The starting design was an antibody Fv modelled against a DUF1772-domain-containing protein from Botryosphaeriales, straddling a helical stretch and a neighbouring loop.

Target sequence: MDKVLPVIHLVQAAGSAYTLYFCFVSIKGLKQYEKQSEKAAEYSATAAEQLHKTRMTQGNALVTALTSLLTSSFLLYTAVRPGESSHPSSSPWLSIGLNAGNIANTLLTRSHVAGFWGSKAKVPFVEGYNEAISSTAQIIKSLERLAVGWSFSAAVTVVGMLMGR

Starting design: VH: EVQLVESGGGLVQPGGSLRLSCAASEFTFSDYPMSWVRQAPGKGLEWVSVILESGKTYYADSVKGRFTISRDNSKNTLYLQMNSLRAEDTGVYYCARQDPAYLGYWGQGTLVTVSS VL: DIQMTQSPSSLSASVGDRVTITCQASQDIYKKLNWYQQKPGKAPKLLIFDATTLATGVPSRFSASGSGTDFTFTISSLQPEDIATYYCHQGFSDPWTFGQGTRLEIK

A model of the two together, with the target as the first chain:
Amino acid sequence: MDKVLPVIHLVQAAGSAYTLYFCFVSIKGLKQYEKQSEKAAEYSATAAEQLHKTRMTQGNALVTALTSLLTSSFLLYTAVRPGESSHPSSSPWLSIGLNAGNIANTLLTRSHVAGFWGSKAKVPFVEGYNEAISSTAQIIKSLERLAVGWSFSAAVTVVGMLMGR
Amino acid sequence: EVQLVESGGGLVQPGGSLRLSCAASEFTFSDYPMSWVRQAPGKGLEWVSVILESGKTYYADSVKGRFTISRDNSKNTLYLQMNSLRAEDTGVYYCARQDPAYLGYWGQGTLVTVSS
Amino acid sequence: DIQMTQSPSSLSASVGDRVTITCQASQDIYKKLNWYQQKPGKAPKLLIFDATTLATGVPSRFSASGSGTDFTFTISSLQPEDIATYYCHQGFSDPWTFGQGTRLEIK
């Protein structure tokens, strides 16, 4: 029991870093597409909306992955910190809150990204775009896995709380 | 505004060679793919070739092995080297700047006539 | 190769008329369909990209719709300066291909 949560949080941190990597790959791959699209966005509301959704989906994924990385790293640190008996009942409630928040955040972000990118097709002669589509598919998969990981972490935390009362 | 000016068209015999140039201005030339599109007299448009920002090239099957697209980013110039010309290559050749998945800006074209 | 079929091949209409041109792709190209206008003796000009989006500076009387294989281009009120040949173009697959063109004339 004492070693289960540290391992879970380590896996969550690694998965979060992996998701974050694909966020950067995706954003880099979209750089030329966005530069080439900005001219059209000046004069077309439809083009401006598509560019905005492109930026918002990738930005939200980046923020979600970073949040997951920071919170999993925090929970790992508190789980492995030696020589400190600072585990009051409020520590389990903070852990439950962070788990619940990350479950909601990863699921909502996954739905948001998939809703915009799920129908996007690769096209020829547009550098970086097809790589960005591929990396966004990995982001979607990774967010699903993180949601499962945070749900498992939450379940273990609740069981530990009930048994340790 | 984006400006594209083609030159180098003319009359050439079958089997001959010709090099087209396209001078670009009013945009960052190195940031964009550039394409050639041709139009036979009284006919529709036919895509010929593209060169990407990276220098990677693609060709229509009808010109593959005979035409070579190139660019010189220091001179803001796109080129099309046409070898082993055939009568069916006759037409107006346009250079165009590629924006994502479409051809946003076109030059006025240069006429190539391949005739005995 | 993806074949693009325009209909009709030519069209006569009066000033003020609503004009509709269709384009059919031989396979699903999603929304990767563009429309160009070519006036006599001039280079083509982009009017519409990604099936529905007006290019910079294009009058609002031009519009388009469609996805998949069937696409429609519309001029809501024909003007004398709209005399041209119109081409659809798929940007989905190598090689890029154009429709045969639709010649638009004033009655």

All structures and outcomes here were computed, and none was measured. Binder residues carry H: (heavy) or L: (light) and are numbered sequentially along each chain; unprefixed residues belong to the target.

On the target's loop, F125 sat among H:W47, H:V50, H:L52, H:Y58, L:D94 and L:W96, while the light chain also covered A121 and V123. Along the helical stretch, the heavy chain met Y33, K35 and Q36, and the light chain reached A40 and Y43. This design was the first incumbent, the best so far, to which mutations were applied.

Trial 1 changed E to D at position H:53, where the glutamate hydrogen-bonded to Q36 near the like-charged E127. The mutation hurt predicted binding. No reliable pose emerged, but aspartate plausibly kept the repulsion while losing the reach to Q36.

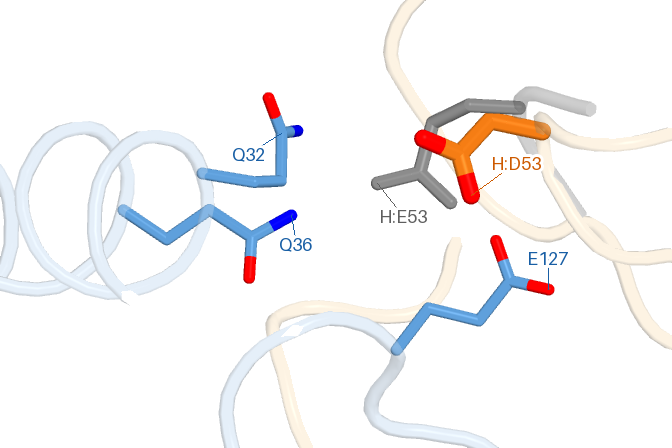
E to D at position H:53, with the old side chain gray, the new one orange, and target Q32, Q36 and E127 blue. Dashes in these pictures mark polar contacts in a single prediction; the description keeps to bonds found in a majority of the models.

Trial 2 changed L to F at position H:52, which lay against F125 and E127, and F to M at L:92, which touched A121. Compared with the incumbent, the variant lost predicted affinity. Its placement was uncertain, and neither mutation could be singled out.

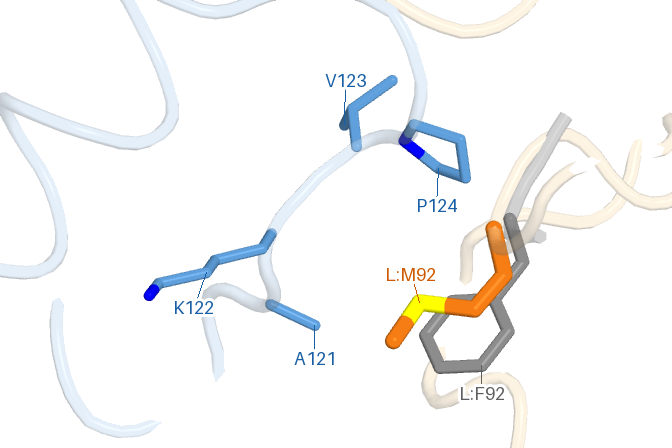
F to M at position L:92, beside A121, K122, V123 and P124.

Trial 3 combined Y to M at position H:32, Y to K at L:30, T to W at L:56 and W to M at L:96. The old residues touched Q36, A121, Y43 and F125, respectively. The variant was expected to attach less firmly. It had no dependable pose; removing aromatic rings across the interface may have cost packing.

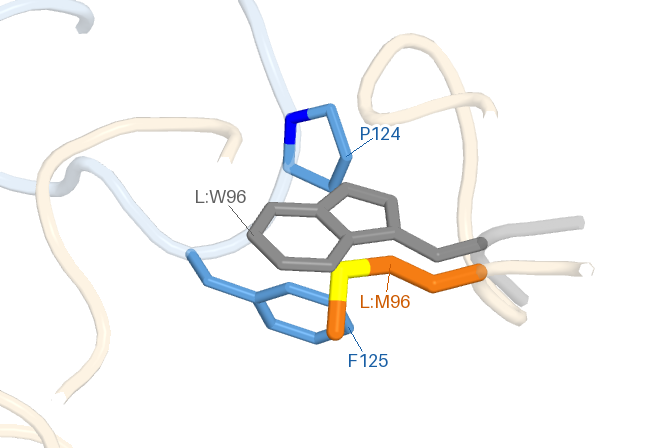
W to M at position L:96, beside P124 and F125.

Trial 4 changed D to Q at position H:31, the salt-bridge partner of K35, and Y to D at H:105, which grazed K39. These made the design bind worse in the prediction. The new contacts were unresolved, though neutral glutamine could not have kept the salt bridge.

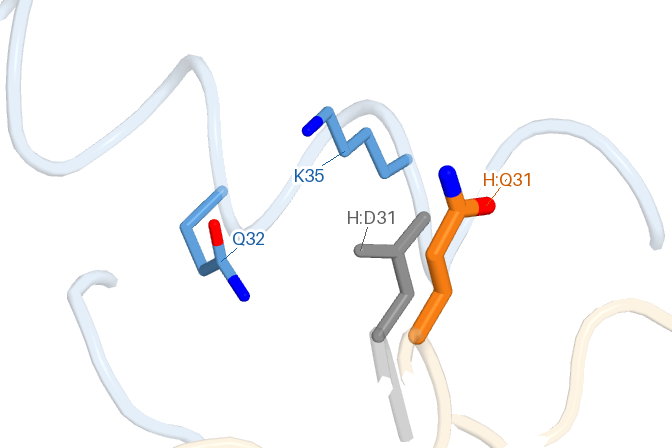
D to Q at position H:31, beside Q32 and K35.

Trial 5 combined E to R at position H:53, S to N at H:54, Y to I at H:58 and D to W at L:94. H:E53 and H:S54 had hydrogen-bonded to Q36 and E127, respectively, and the others flanked F125. The set hurt modelled binding. Without a trustworthy pose, the cause stayed open.

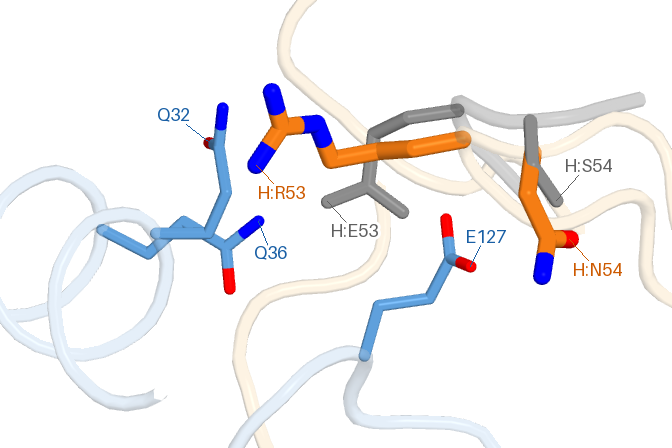
E to R at position H:53 and S to N at H:54, overlaid on the earlier pose with Q32, Q36 and E127.

Trial 6 changed K to I at position L:32, which rested against V123. Relative to the incumbent, the variant gained predicted affinity and replaced it. Isoleucine kept the same contact, probably suiting the nonpolar valine better because it brought no charge to bury.

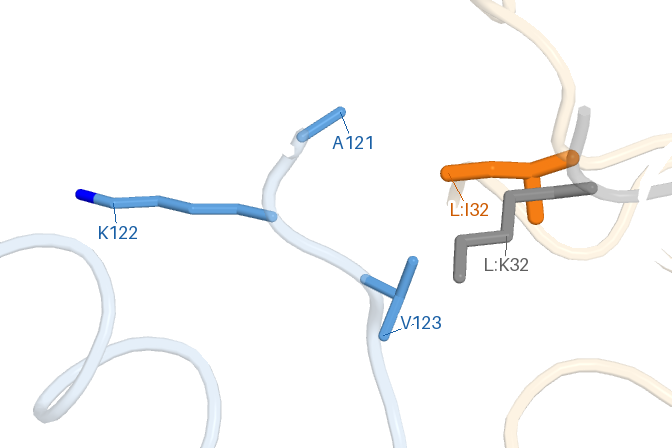
K to I at position L:32, beside A121, K122 and V123.

Trial 7 changed L to V at position H:52, which contacted F125 and E127. The binder was predicted to attach far less firmly. No settled pose explained this; the shorter side chain may have given too little support in these particular surroundings.

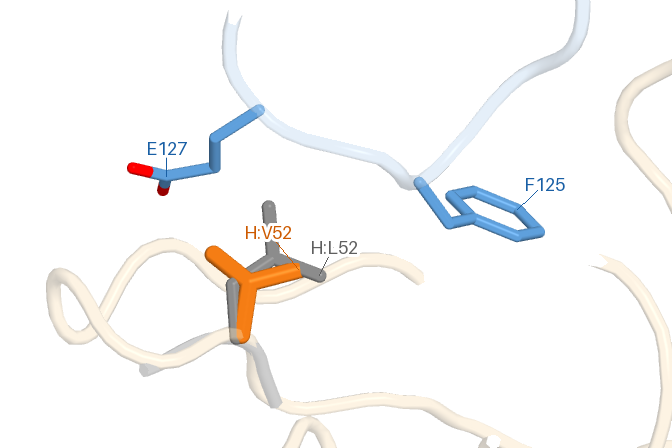
L to V at position H:52, overlaid on the earlier pose with F125 and E127.

Trial 8 combined Y to E at position H:32, P to S at H:33, G to S at L:91 and S to F at L:93. The heavy pair had lightly touched K39, Q36 and F125, and the light pair V123 and P124. The mutations made computed binding far worse. The binder could not be placed reliably, although larger side chains near P124 might have crowded the loop.

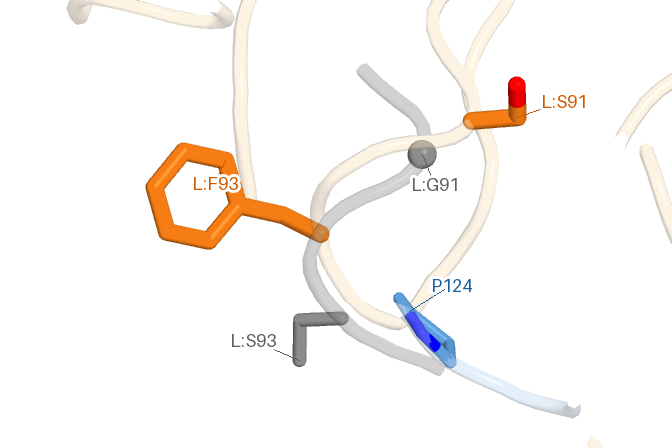
G to S at position L:91 and S to F at L:93, beside P124.

Trial 9 changed Y to R at position H:58, which lay against F125. This greatly hurt predicted binding. No credible pose remained, suggesting that a flexible, charged side chain was a poor substitute for an aromatic wall beside phenylalanine.

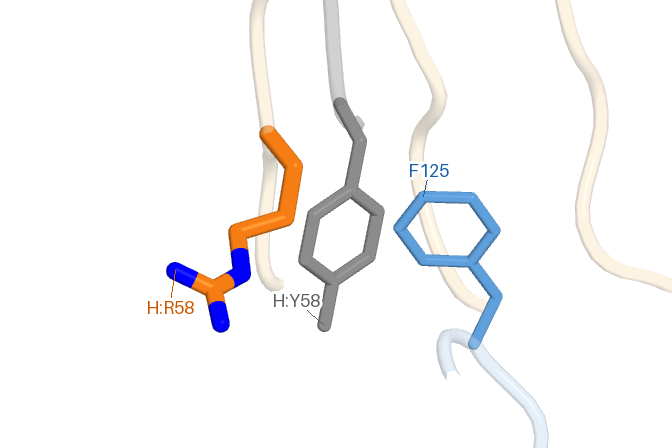
Y to R at position H:58, beside F125.

Trial 10 combined E to Q at position H:53, Q to L at H:98, P to F at H:100 and Y to R at L:30. In the incumbent, H:E53 bonded to Q36 near E127, H:Q98 grazed F125, H:P100 touched Y33 and Q36, and L:Y30 touched A121. The variant showed a gain in predicted affinity and became the incumbent.

H:Q53 kept its hydrogen bond without the like charge, H:L98 pressed against F125, and H:F100 reached V123, V126 and Y129. L:R30 retained A121 and bonded to the S119 backbone. Elsewhere, H:S54 gained a backbone hydrogen bond to E127, and H:D31 lost its salt bridge. Fuller nonpolar packing and reduced repulsion were likely contributors, though this trial could not separate them.

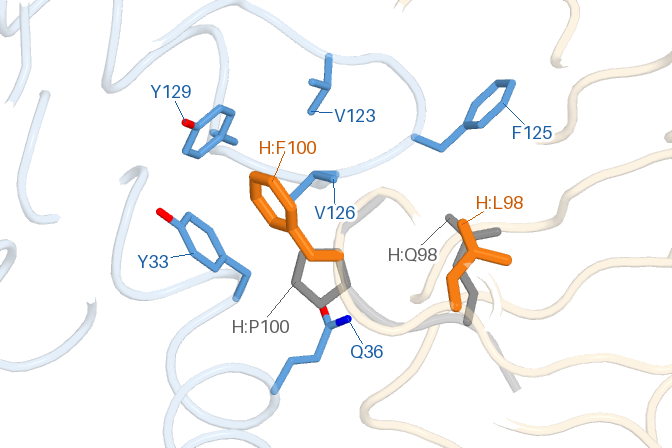
P to F at position H:100 and Q to L at H:98, with Y33, Q36, V123, F125, V126 and Y129.

Trial 11 changed T to H at position L:53, which brushed T46, and D to L at L:94, which bordered F125. The binder was expected to attach far less firmly. Its pose was too uncertain to explain why, but extra hydrophobicity near F125 was evidently no guarantee of improvement.

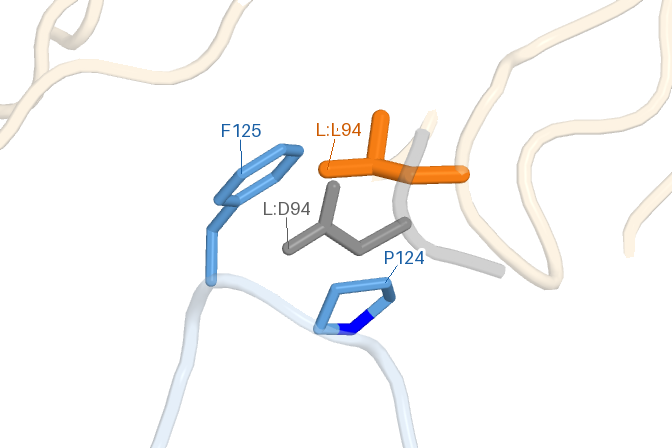
D to L at position L:94, beside P124 and F125.

Trial 12 changed L to V at position H:52 and W to Y at L:96. Both old residues touched F125, and the leucine also touched E127. The pair made the design bind better in the prediction and was carried forward.

Both smaller residues kept those contacts. H:D31 recovered its K35 salt bridge and backbone bond to Q36, while H:Q53 lost its Q36 bond and H:A101 eased off V123. Since this valine had fared badly in trial 7, its effect apparently depended on L:Y96, the trial 10 mutations, or both.

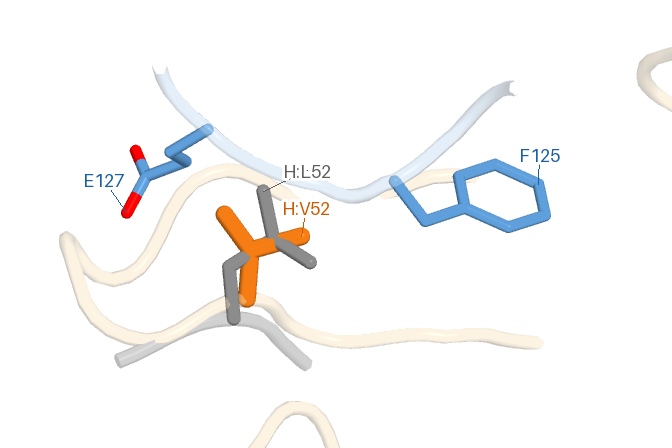
L to V at position H:52, beside F125 and E127.

Trial 13 changed Y to N at position H:32, which lay against Q36, and A to R at H:101, which grazed V123. The pair helped predicted binding, giving a new incumbent.

H:N32 only brushed Q36 and K39, and H:R101 only brushed A121 and V123, so their own contacts explained little. H:D31 moved its salt bridge from K35 to K39 and lost its backbone bond, H:P33 settled against Q36, and L:I32 stopped packing against V123. The benefit may have come indirectly, from a reseating on the helix.

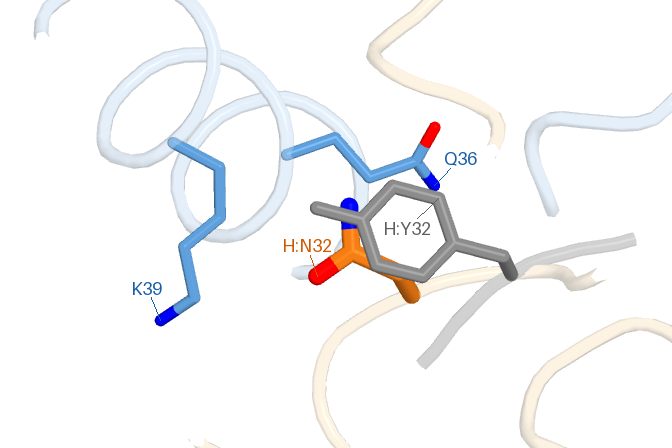
Y to N at position H:32, beside Q36 and K39.

Trial 14 combined S to G at position H:54, R to Q at H:101, F to M at L:92 and Y to S at L:96. H:S54 had bonded to E127, L:Y96 had touched F125, and the others had skimmed the loop around A121 and V123. Against the incumbent, the variant showed a large loss of predicted affinity.

H:G54 kept only the backbone bond, and H:Q101 and L:S96 made no lasting contact, although L:M92 met A121. Opening the F125 pocket and removing the serine hydroxyl beside E127 were plausible costs.

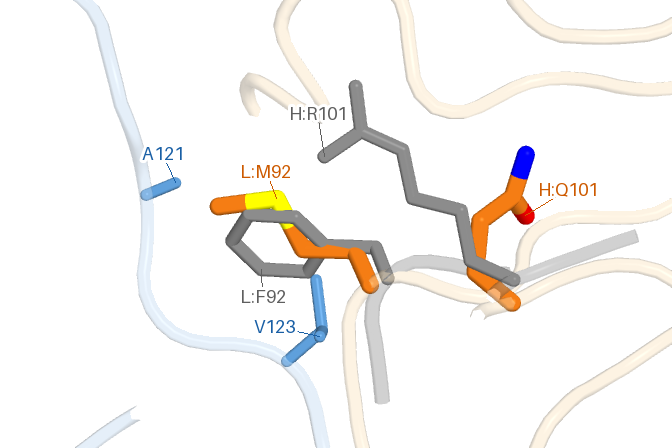
F to M at position L:92 and R to Q at H:101, beside A121 and V123.

Trial 15 changed V to G at position H:52, which touched F125 and E127, and Q to E at H:53, which by then hydrogen-bonded to Q32. The binder was predicted to attach far less firmly. Glycine scarcely reached its former partners, while glutamate lost Q32 and put negative charge back near E127. Lost packing and renewed repulsion could each have contributed.

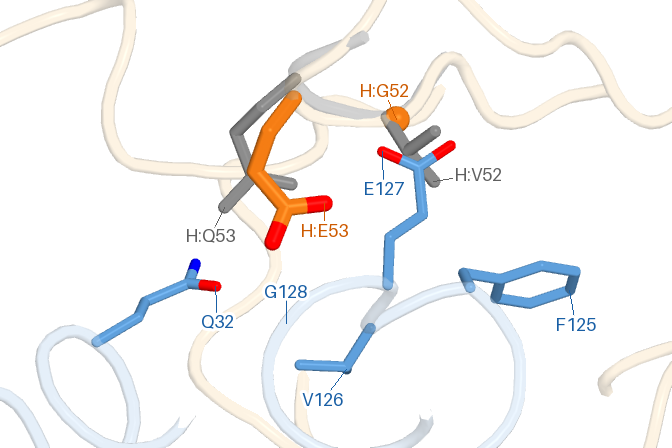
Q to E at position H:53 and V to G at H:52, with the old binder overlaid on the new pose beside Q32, F125, V126, E127 and G128.

Trial 16 changed F to P at position H:100, where the ring lay among Y33, V123, V126 and Y129 and a backbone hydrogen bond reached Q36. The reversion made modelled binding far worse. Proline touched only Y33 and Q36, and the salt bridge from H:R97 to E42 disappeared. This single mutation isolated the value of H:F100, which probably lay in spanning helix and loop.

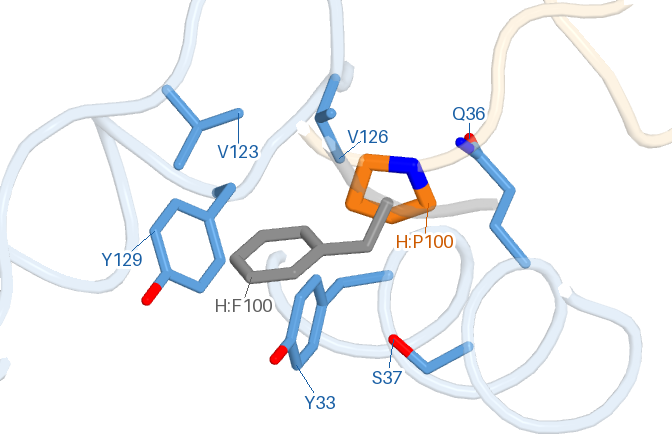
F to P at position H:100, with Y33, Q36, S37, V123, V126 and Y129.

Trial 17 changed R to L at position H:97, which touched K39 and paired with E42, and F to L at H:100, in its aromatic and valine-lined niche. The pair greatly hurt predicted binding. H:L97 made no steady contact, H:L100 kept only Y33 and V126, and H:D99 lost its hydrogen bond to Y43. The missing salt bridge and the underfilled niche were both plausible causes.

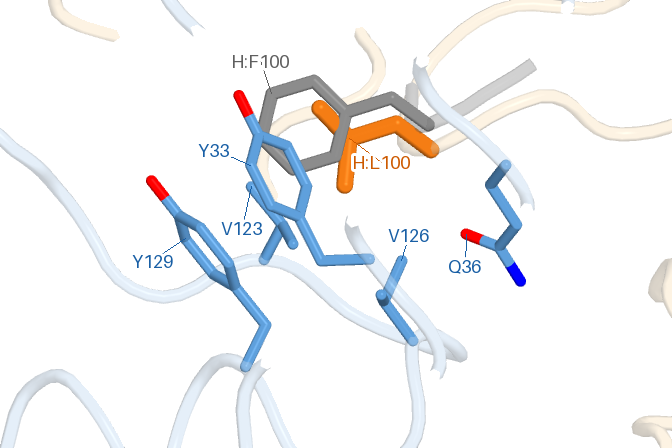
F to L at position H:100, with Y33, Q36, V123, V126 and Y129.

The best design overall was that of trial 13, with a confidently modelled interface and far better predicted binding than the start. It carried H:N32, H:V52, H:Q53, H:L98, H:F100, H:R101, L:R30, L:I32 and L:Y96.

Final design: VH: EVQLVESGGGLVQPGGSLRLSCAASEFTFSDNPMSWVRQAPGKGLEWVSVIVQSGKTYYADSVKGRFTISRDNSKNTLYLQMNSLRAEDTGVYYCARLDFRYLGYWGQGTLVTVSS VL: DIQMTQSPSSLSASVGDRVTITCQASQDIRKILNWYQQKPGKAPKLLIFDATTLATGVPSRFSASGSGTDFTFTISSLQPEDIATYYCHQGFSDPYTFGQGTRLEIK

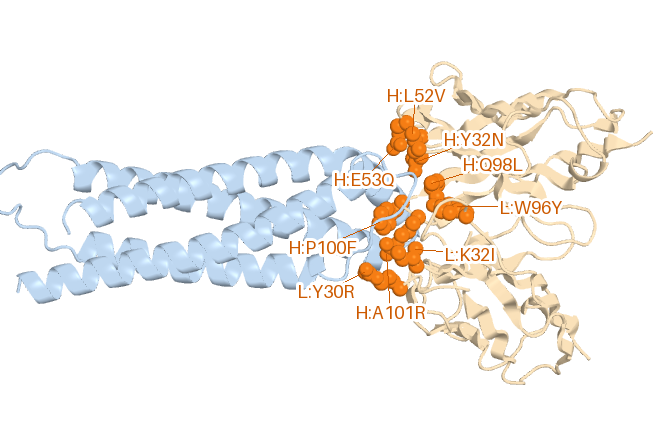
The whole final complex, with the target pale blue, the binder pale orange, and side chains that differ from the start as orange spheres.

The predictions favored a mostly aromatic and aliphatic enclosure for F125, formed by H:W47, H:V50, H:V52, H:Y58, H:L98 and L:Y96, with L:D94 retained. They also favored a large aromatic ring at H:100 to bridge Y33, V123, V126 and Y129, and isoleucine over lysine at L:32. Single mutations gave the clearest support for the choices at H:58, H:100 and L:32.

Around that core, with evidence mainly from grouped mutations, the favored design had a neutral amide at H:53, a hydroxyl at H:54 for E127, and a hydrogen-bond donor at L:30 for the S119 backbone. Complementary charges at H:D31 and H:R97 met K39 and E42, while H:D99, H:Y102, H:Y105, L:L46, L:F49 and L:T56 surrounded Y43. The predictions argued against an acid at H:53 near E127, arginine at H:58, a smaller residue at H:100, and trimming the walls around F125 down to glycine or serine.